Student: The target is a lipocalin-like domain-containing protein from Mucilaginibacter.

Target sequence: MKTILKIILLPISLWTACTSNKTTGFTPGTYVNHAESTYSVADDTLKISADYQITRRTTYHRTNGQPKHLTKHFTGVWDENKQVLTLTQTGTVLLFRPAEKTLLLGNSIYRKIN

Starting antibody Fv: VH: QVHLVQSGAEVKEPGSSVTVSCKASGGIVGLFQISWVRQAPGQGLEWMGGITLITGKTTSAQRFQGRVTFTADESTTTVYMDLSSLRSDDTAVYYCARMGLRVDPHHPFSDSYVLDSWGQGTLVTVSS VL: EIVMTQSPATLSLSSGERATLSCRASRSIEEYLAWYQQKPGQAPRLLIYDASRRATGFSARFAGSGSGTEFTLTISSLQSEDSAIYYCQQNYENLLITFGQGTKVEIK

The two are predicted to dock like this:
């Protein structure tokens, strides 16, 4: 059984601990995923601003095809306790894992690169 | 792989309520909505709404608003559908299903929300 | 609300024949269409997503096509195990999905 409840990191609060080791500022940044198969190669980038605006850029090509590029923009609502960003346009949930320096989108893992 | 296991069949009187549970295991469930779809005998599929486990956010189809409530227990990875003011035409098999985002290496442009894992179904019979 | 209309209601064909199932949306849904297969006594199974992408576990005999308002599911050489009801489903309006009424495919 996947321990989905254990994916949720403990809440990090500036107001309760007065700590400098909190994950404040982790979420803004650039996150990447690379995927390939016998059919295609895709590079996907999520750029997340400090005000939780999201730009998704995907470069995709079939094995014998020309590259295609897609850019989409989303607005996110941040939940500090759950470590999730919910995209208002779609209801999509991004789960952030600061300790692993990643986020989860569906079944895909995106690594933070800056 | 996600497995969805539902509670057993129910026989109910008109005007009462029913709660059907759906326990998730074997996968990543919290990021996805668990949707509910019903099917009356000999009829098609009818989407009722659902709940996202990690956020607790719900959606309901307009025709069920006021009668259906979705809740979740994160500690047991279980969601619940409560349908009130039952009528004989609420007799149906009720399915839970994971409404997932298909993001895979074969189809990187897809933002398809599809019901990719289904529970076994729960028959609710409302006596006339 | 986006209404999905399937035709025909029932499709009776011989083994080995080509089955063609239609699904029409009341307004453009681009390619946000899925197909499900439901055998008697079973839950539905995801068959096609994004109009044309086949789900894992289904034969290449199943093909989906279309965009906008008109969509087709084709079974190129009908087998006995393909007897089922097939449903189309739109997800163009995220979190507000609707199904077609279904097409029953049966072997004569």

Tutor: Every structure and every effect on binding we discuss is computed, not measured.

Student: Numbering sequentially along the heavy (H:) and light (L:) chains, what does P to E at position H:108 do?

Tutor: This CDR-H3 proline rests against target A42 and Y60. Predicted binding is essentially unchanged, so proline stays. The antibody repositions, gaining hydrogen bonds and losing nonpolar contacts elsewhere, while glutamate still meets target Y60. These trades may cancel out.

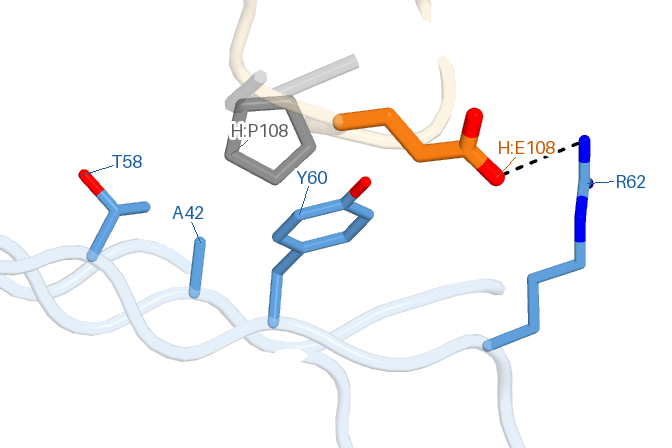
P to E at position H:108, with the old side chain gray, the new one orange, and target A42, T58, Y60 and R62 blue. Throughout, dashed lines are the polar contacts of just the one model drawn; a bond that most other predictions lack is treated as absent in the text.

Student: What about H to L at position H:106?

Tutor: The histidine, also in CDR-H3, lies against target S37 and hydrogen-bonds to it. The change is expected to help, and this mutant becomes the parent sequence. In an adjusted pose, leucine nestles among target A35, E36, S40 and V41. Covering this partly nonpolar patch probably outweighs the lost hydrogen bond.

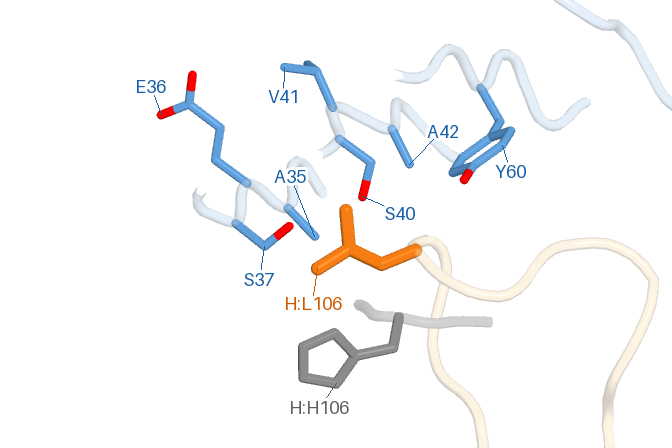
H to L at position H:106, with target A35, E36, S37, S40 and V41.

Student: And L to N at position H:106?

Tutor: Leucine occupies the patch just described. With asparagine, predicted binding is reduced, so leucine stays. The antibody moves, and asparagine hydrogen-bonds to target S37 and S40 and, through its backbone, Y60. Since the side chains are similar in size, polar bonds seem a poor substitute for leucine's packing.

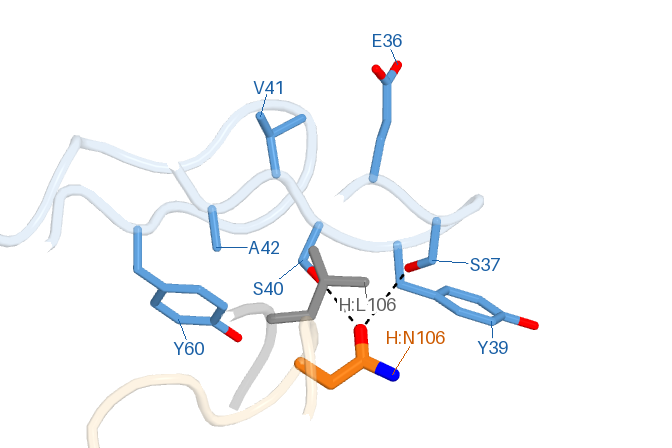
L to N at position H:106, with target S37, S40 and Y60.

Student: How does K to E at position H:57 fare?

Tutor: This CDR-H2 lysine has no lasting contact with the target. The change is expected to hurt and is dropped. Glutamate finds no partner either, and H:V103 loses its packing against target S108. The charge reversal may matter, but local contacts don't explain the result.

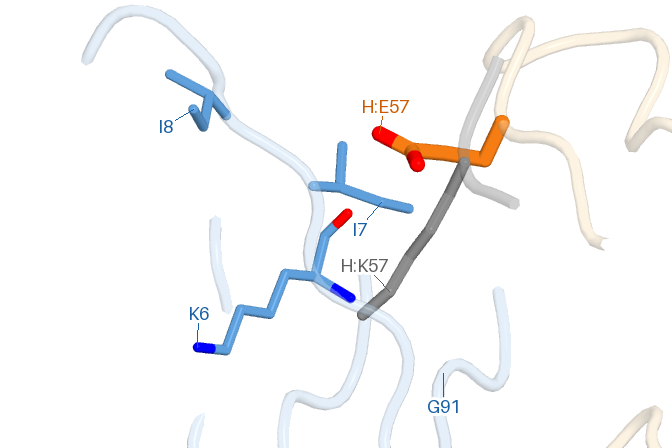
K to E at position H:57, with target K6, I7, I8 and G91.

Student: Suppose we combine I to S at position H:28, L to V at position H:101 and L to D at position H:106?

Tutor: H:I28 grazes target L104, H:L101 meets target G106, and H:L106 covers its patch. Predicted binding is reduced, and the parent sequence stands. The mutant cannot be placed reliably on the target, so its contacts are unknown. Losing nonpolar surface is a plausible cause, but no single change can be blamed.

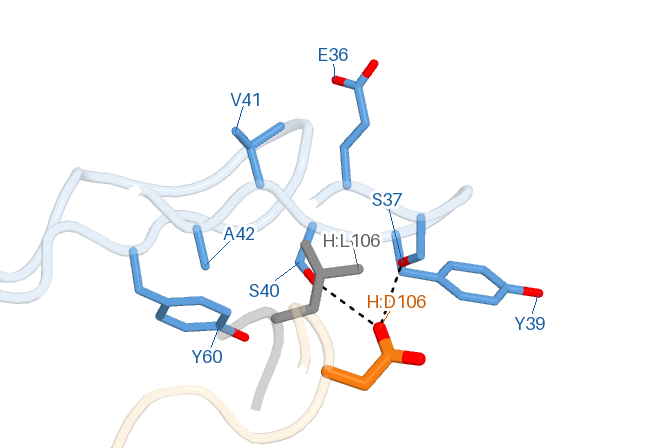
L to D at position H:106, with target E36, S37, S40 and V41.

Student: What happens with L to Y at position H:106?

Tutor: Leucine contacts target A35, E36, S40 and V41. Tyrosine is expected to hurt and is not kept. It only brushes target S40 and Y60, and the displaced antibody loses contacts with target G106 and D44. The ring may be too bulky to sit where leucine does.

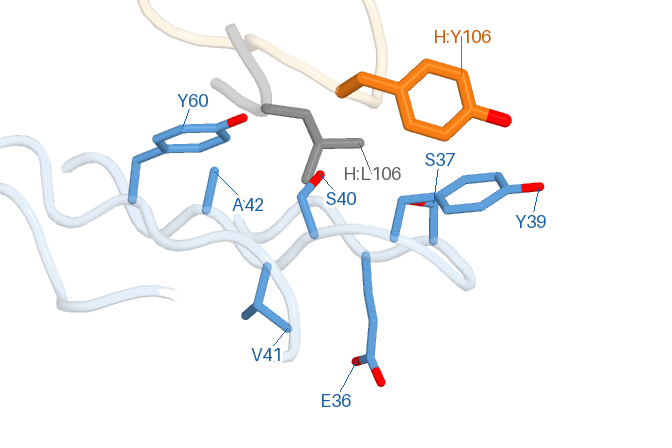
L to Y at position H:106, with target E36, S40, V41 and Y60.

Student: And R to I at position H:102?

Tutor: This CDR-H3 arginine makes glancing contact with target N107. Predicted binding is improved, giving a new parent sequence. Isoleucine touches that residue just as lightly, while H:L31 gains contact with target V93. A branched, less flexible side chain might steady the loop, though its contacts offer no clear explanation.

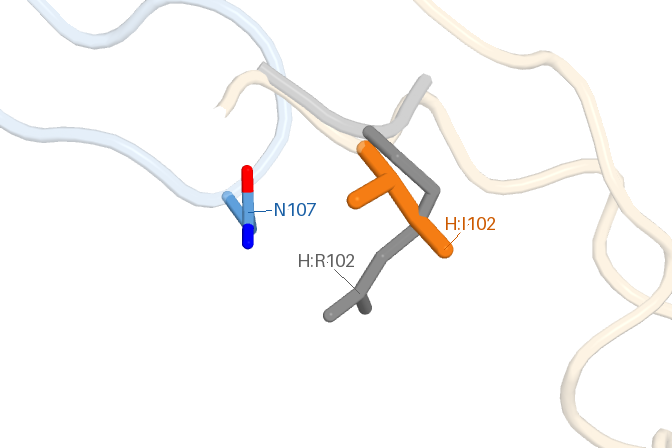
R to I at position H:102, with target N107.

Student: What does L to A at position H:106 do?

Tutor: Leucine still spans target A35, E36, S40 and V41. Predicted binding is greatly reduced, so the parent sequence is retained. Alanine offers just a backbone hydrogen bond to target S37, and H:L101 and H:V103 lose their backbone bonds to target N107. A methyl group is probably too short to anchor the loop.

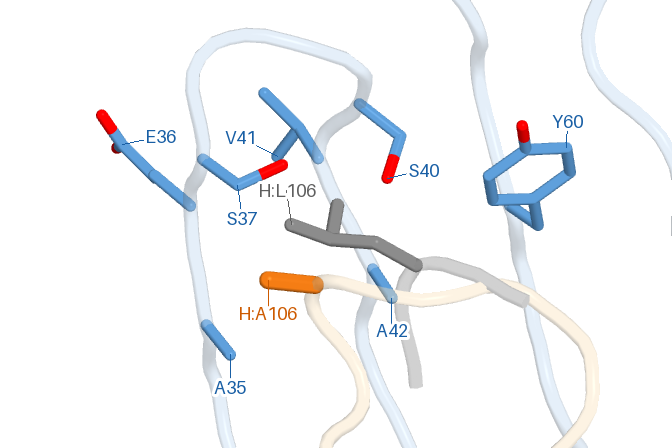
L to A at position H:106, with target A35, E36, S37, S40 and V41.

Student: How about P to G at position H:108?

Tutor: In the current parent sequence, proline leans on target T58 and Y60. Glycine is expected to hurt, so proline remains. Glycine holds no stable contact, and the same backbone bonds to target N107 disappear. Because glutamate is tolerated in the starting antibody, having a side chain against target Y60 may matter more than proline's ring.

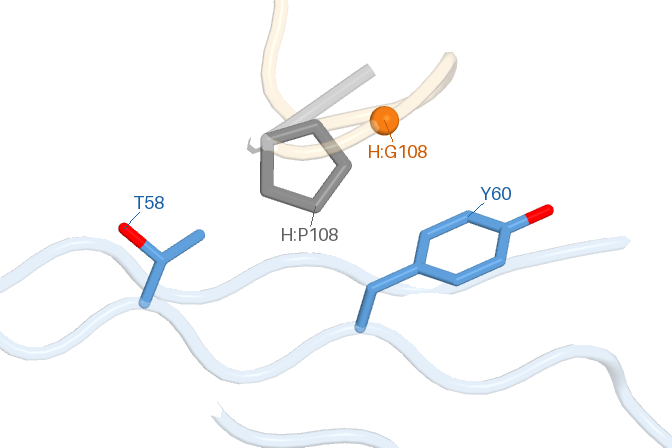
P to G at position H:108, with target T58 and Y60.

Student: What of P to Q at position H:105, L to I at position H:106 and D to R at position H:111 together?

Tutor: H:P105 sits against target N33, A35 and D44, H:L106 fills its patch, and H:D111 forms a salt bridge with target R56. The combination is expected to hurt badly and is discarded. In the altered pose, glutamine skims target E36, S37 and S40, isoleucine hardly reaches target S40, and arginine has no regular partner. Lost packing and the broken salt bridge could both contribute, but their effects aren't separated.

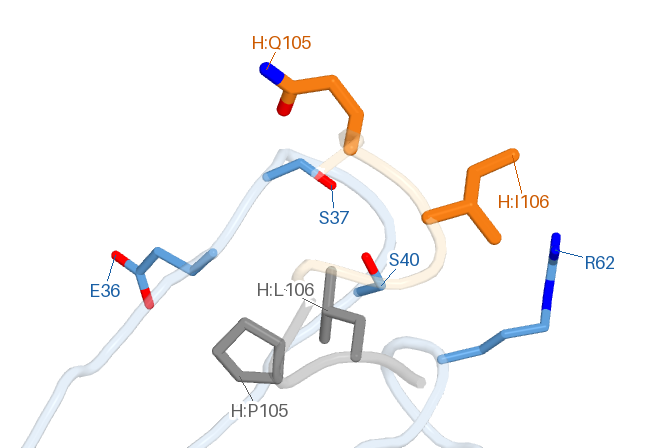
L to I at position H:106 and P to Q at position H:105, with target E36, S37, S40 and R62 and the old binder overlaid on the new pose.

Student: And I to M at position H:28, L to Y at position H:101 and P to W at position H:105?

Tutor: H:I28 touches target L104. H:L101 meets target G106 and bonds backbone to backbone with target N107, while H:P105 contacts target N33, A35 and D44. Predicted binding is reduced, and none is kept. Methionine retains target L104, tyrosine hydrogen-bonds to target R56, and tryptophan lies against target Y39 with a backbone bond to S40. The larger rings may force the accompanying change of pose, which costs contacts at H:L31 and H:I54.

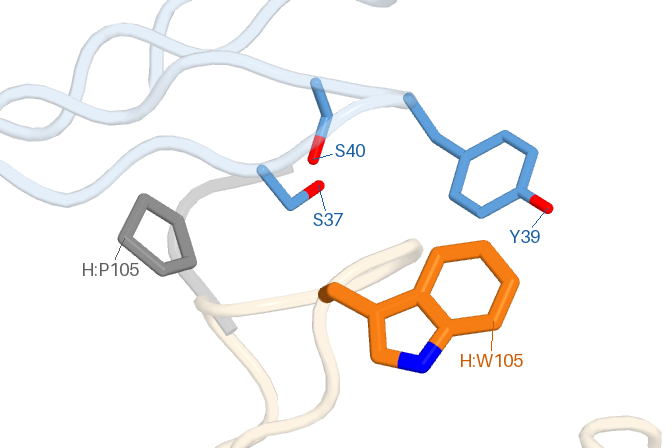
P to W at position H:105, with target S37, Y39 and S40 and the old binder overlaid on the new pose.

Student: What about L to V at position H:106?

Tutor: Leucine reaches target A35, E36, S40 and V41. With valine, predicted binding is sharply reduced, so leucine stays. Valine instead touches target S37 and makes a backbone hydrogen bond to S40, while the repositioned loop loses contacts along target L105, G106 and N107. Being nonpolar is apparently not enough: valine is shorter and branches closer to the backbone.

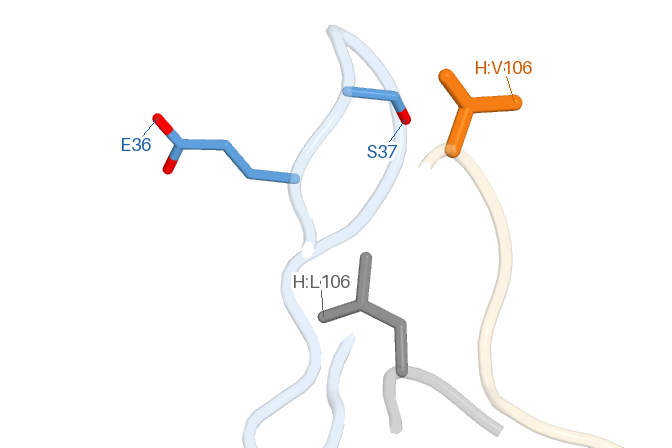
L to V at position H:106, with target E36 and S37 and the old binder overlaid on the new pose.

Student: How does L to I at position H:31 fare?

Tutor: This CDR-H1 leucine lies on target V93, L95 and L104. Isoleucine is expected to help and joins the parent sequence. It keeps target V93 and L95 but not L104, and H:I54 loses contact with target V84. Its shape may suit this nonpolar surface better, though the contacts alone don't account for the gain.

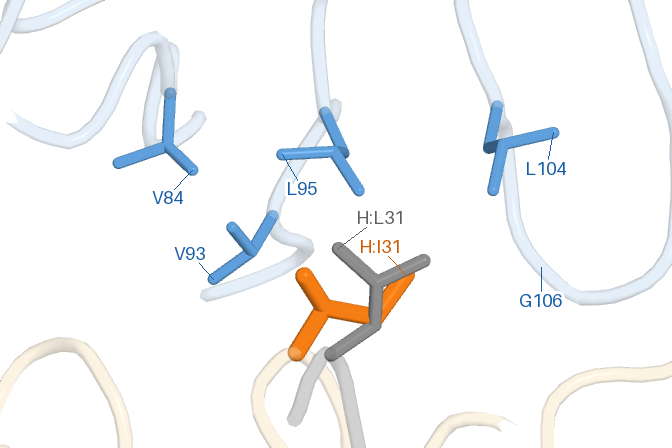
L to I at position H:31, with target V84, V93, L95 and L104.

Student: Suppose we combine F to H at position H:32, M to L at position H:99 and G to L at position H:100?

Tutor: H:F32 rests on target G106, while the other two have no persistent target contact. Predicted binding is improved, and all three enter the parent sequence. Histidine keeps that contact, H:L99 stays clear of the target, and H:L100 lightly touches target N107. Better support for the loops is one possibility, but no individual change can take the credit.

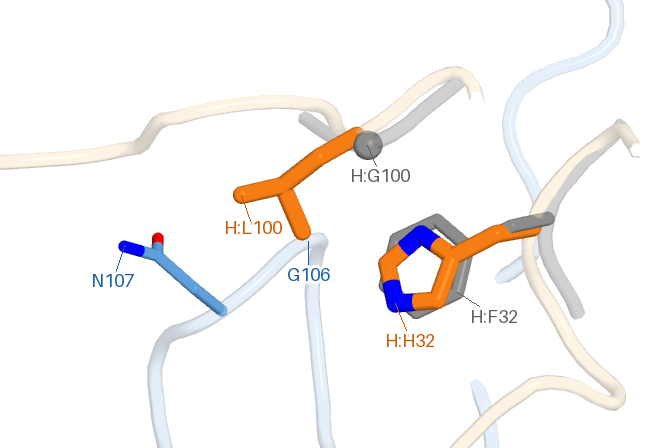
F to H at position H:32 and G to L at position H:100, with target G106 and N107.

Student: What does L to K at position L:95 do?

Tutor: This CDR-L3 leucine just grazes target T90. Predicted binding is about the same, so the parent sequence stands. Lysine hydrogen-bonds to the backbone of target G91, and H:I28 gains contact with target L104. The new bond may do little more than replace one with water.

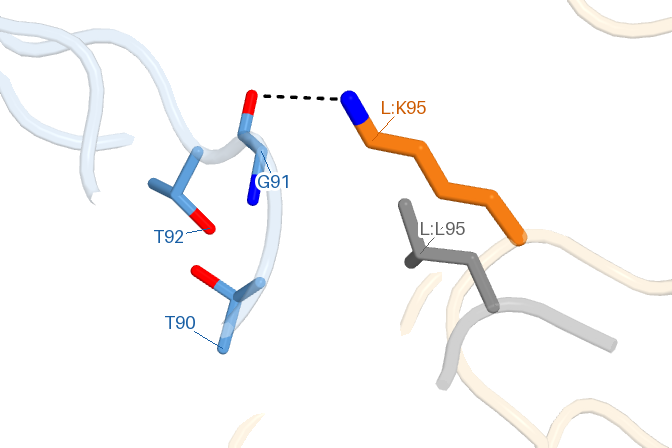
L to K at position L:95, with target T90, G91 and T92.

Student: And L to P at position H:106?

Tutor: Leucine again sits among target A35, E36, S40 and V41. Proline is expected to hurt and is set aside. The antibody moves, leaving proline only marginal contact with target Y60 and R62, and H:P105 parts from target N33 and D44. Proline probably lacks the reach and may also reshape the loop.

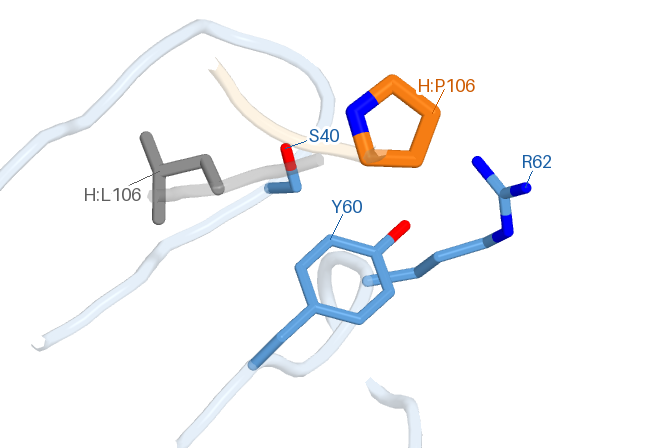
L to P at position H:106, with target S40, Y60 and R62 and the old binder overlaid on the new pose.

Student: Which sequence comes out best overall?

Tutor: The one carrying H:I31, H:H32, H:L99, H:L100, H:I102 and H:L106. Its predicted binding is greatly improved over the start, and its interface is modelled with confidence.

Final sequence: VH: QVHLVQSGAEVKEPGSSVTVSCKASGGIVGIHQISWVRQAPGQGLEWMGGITLITGKTTSAQRFQGRVTFTADESTTTVYMDLSSLRSDDTAVYYCARLLLIVDPLHPFSDSYVLDSWGQGTLVTVSS VL: EIVMTQSPATLSLSSGERATLSCRASRSIEEYLAWYQQKPGQAPRLLIYDASRRATGFSARFAGSGSGTEFTLTISSLQSEDSAIYYCQQNYENLLITFGQGTKVEIK

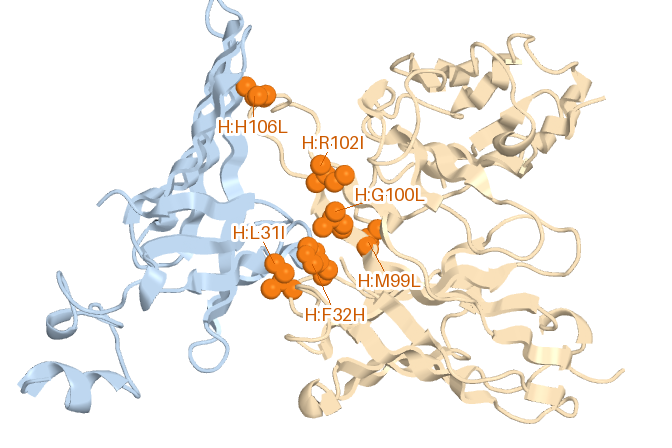
The whole final complex, with the target pale blue, the binder pale orange and side chains that differ from the start as orange spheres.

Student: So what does this target want from a binder?

Tutor: The predictions favor an interface led by CDR-H3. The clearest preference is leucine at H:106, whose length and nonpolar, branched tip seem to fit target A35, E36, S40 and V41. Nearby, they favor a side chain at H:108 against target Y60, and isoleucine over arginine at H:102. In CDR-H1, they favor isoleucine at H:31 against target V93 and L95. The changes at H:32, H:99 and H:100 are supported only as a group.

Other features of the best model aren't tested singly. Compact H:P105 meets target N33, A35 and D44, the backbones of H:L101 and H:V103 bond to target N107, and aromatic H:F109 lies against target K68 and L70. H:I54 contacts target K82 and V84, and H:Y113 hydrogen-bonds to target T92. Acidic H:D111 and H:E74 pair with target R56 and K82, respectively.

The predictions argue against shorter, polar or aromatic residues at H:106, glycine at H:108 and glutamate at H:57. They also disfavor the combinations that put large rings at H:101 and H:105 or reverse the charge at H:111. On this surface, a new hydrogen bond is not expected to make up for losing well-fitted packing.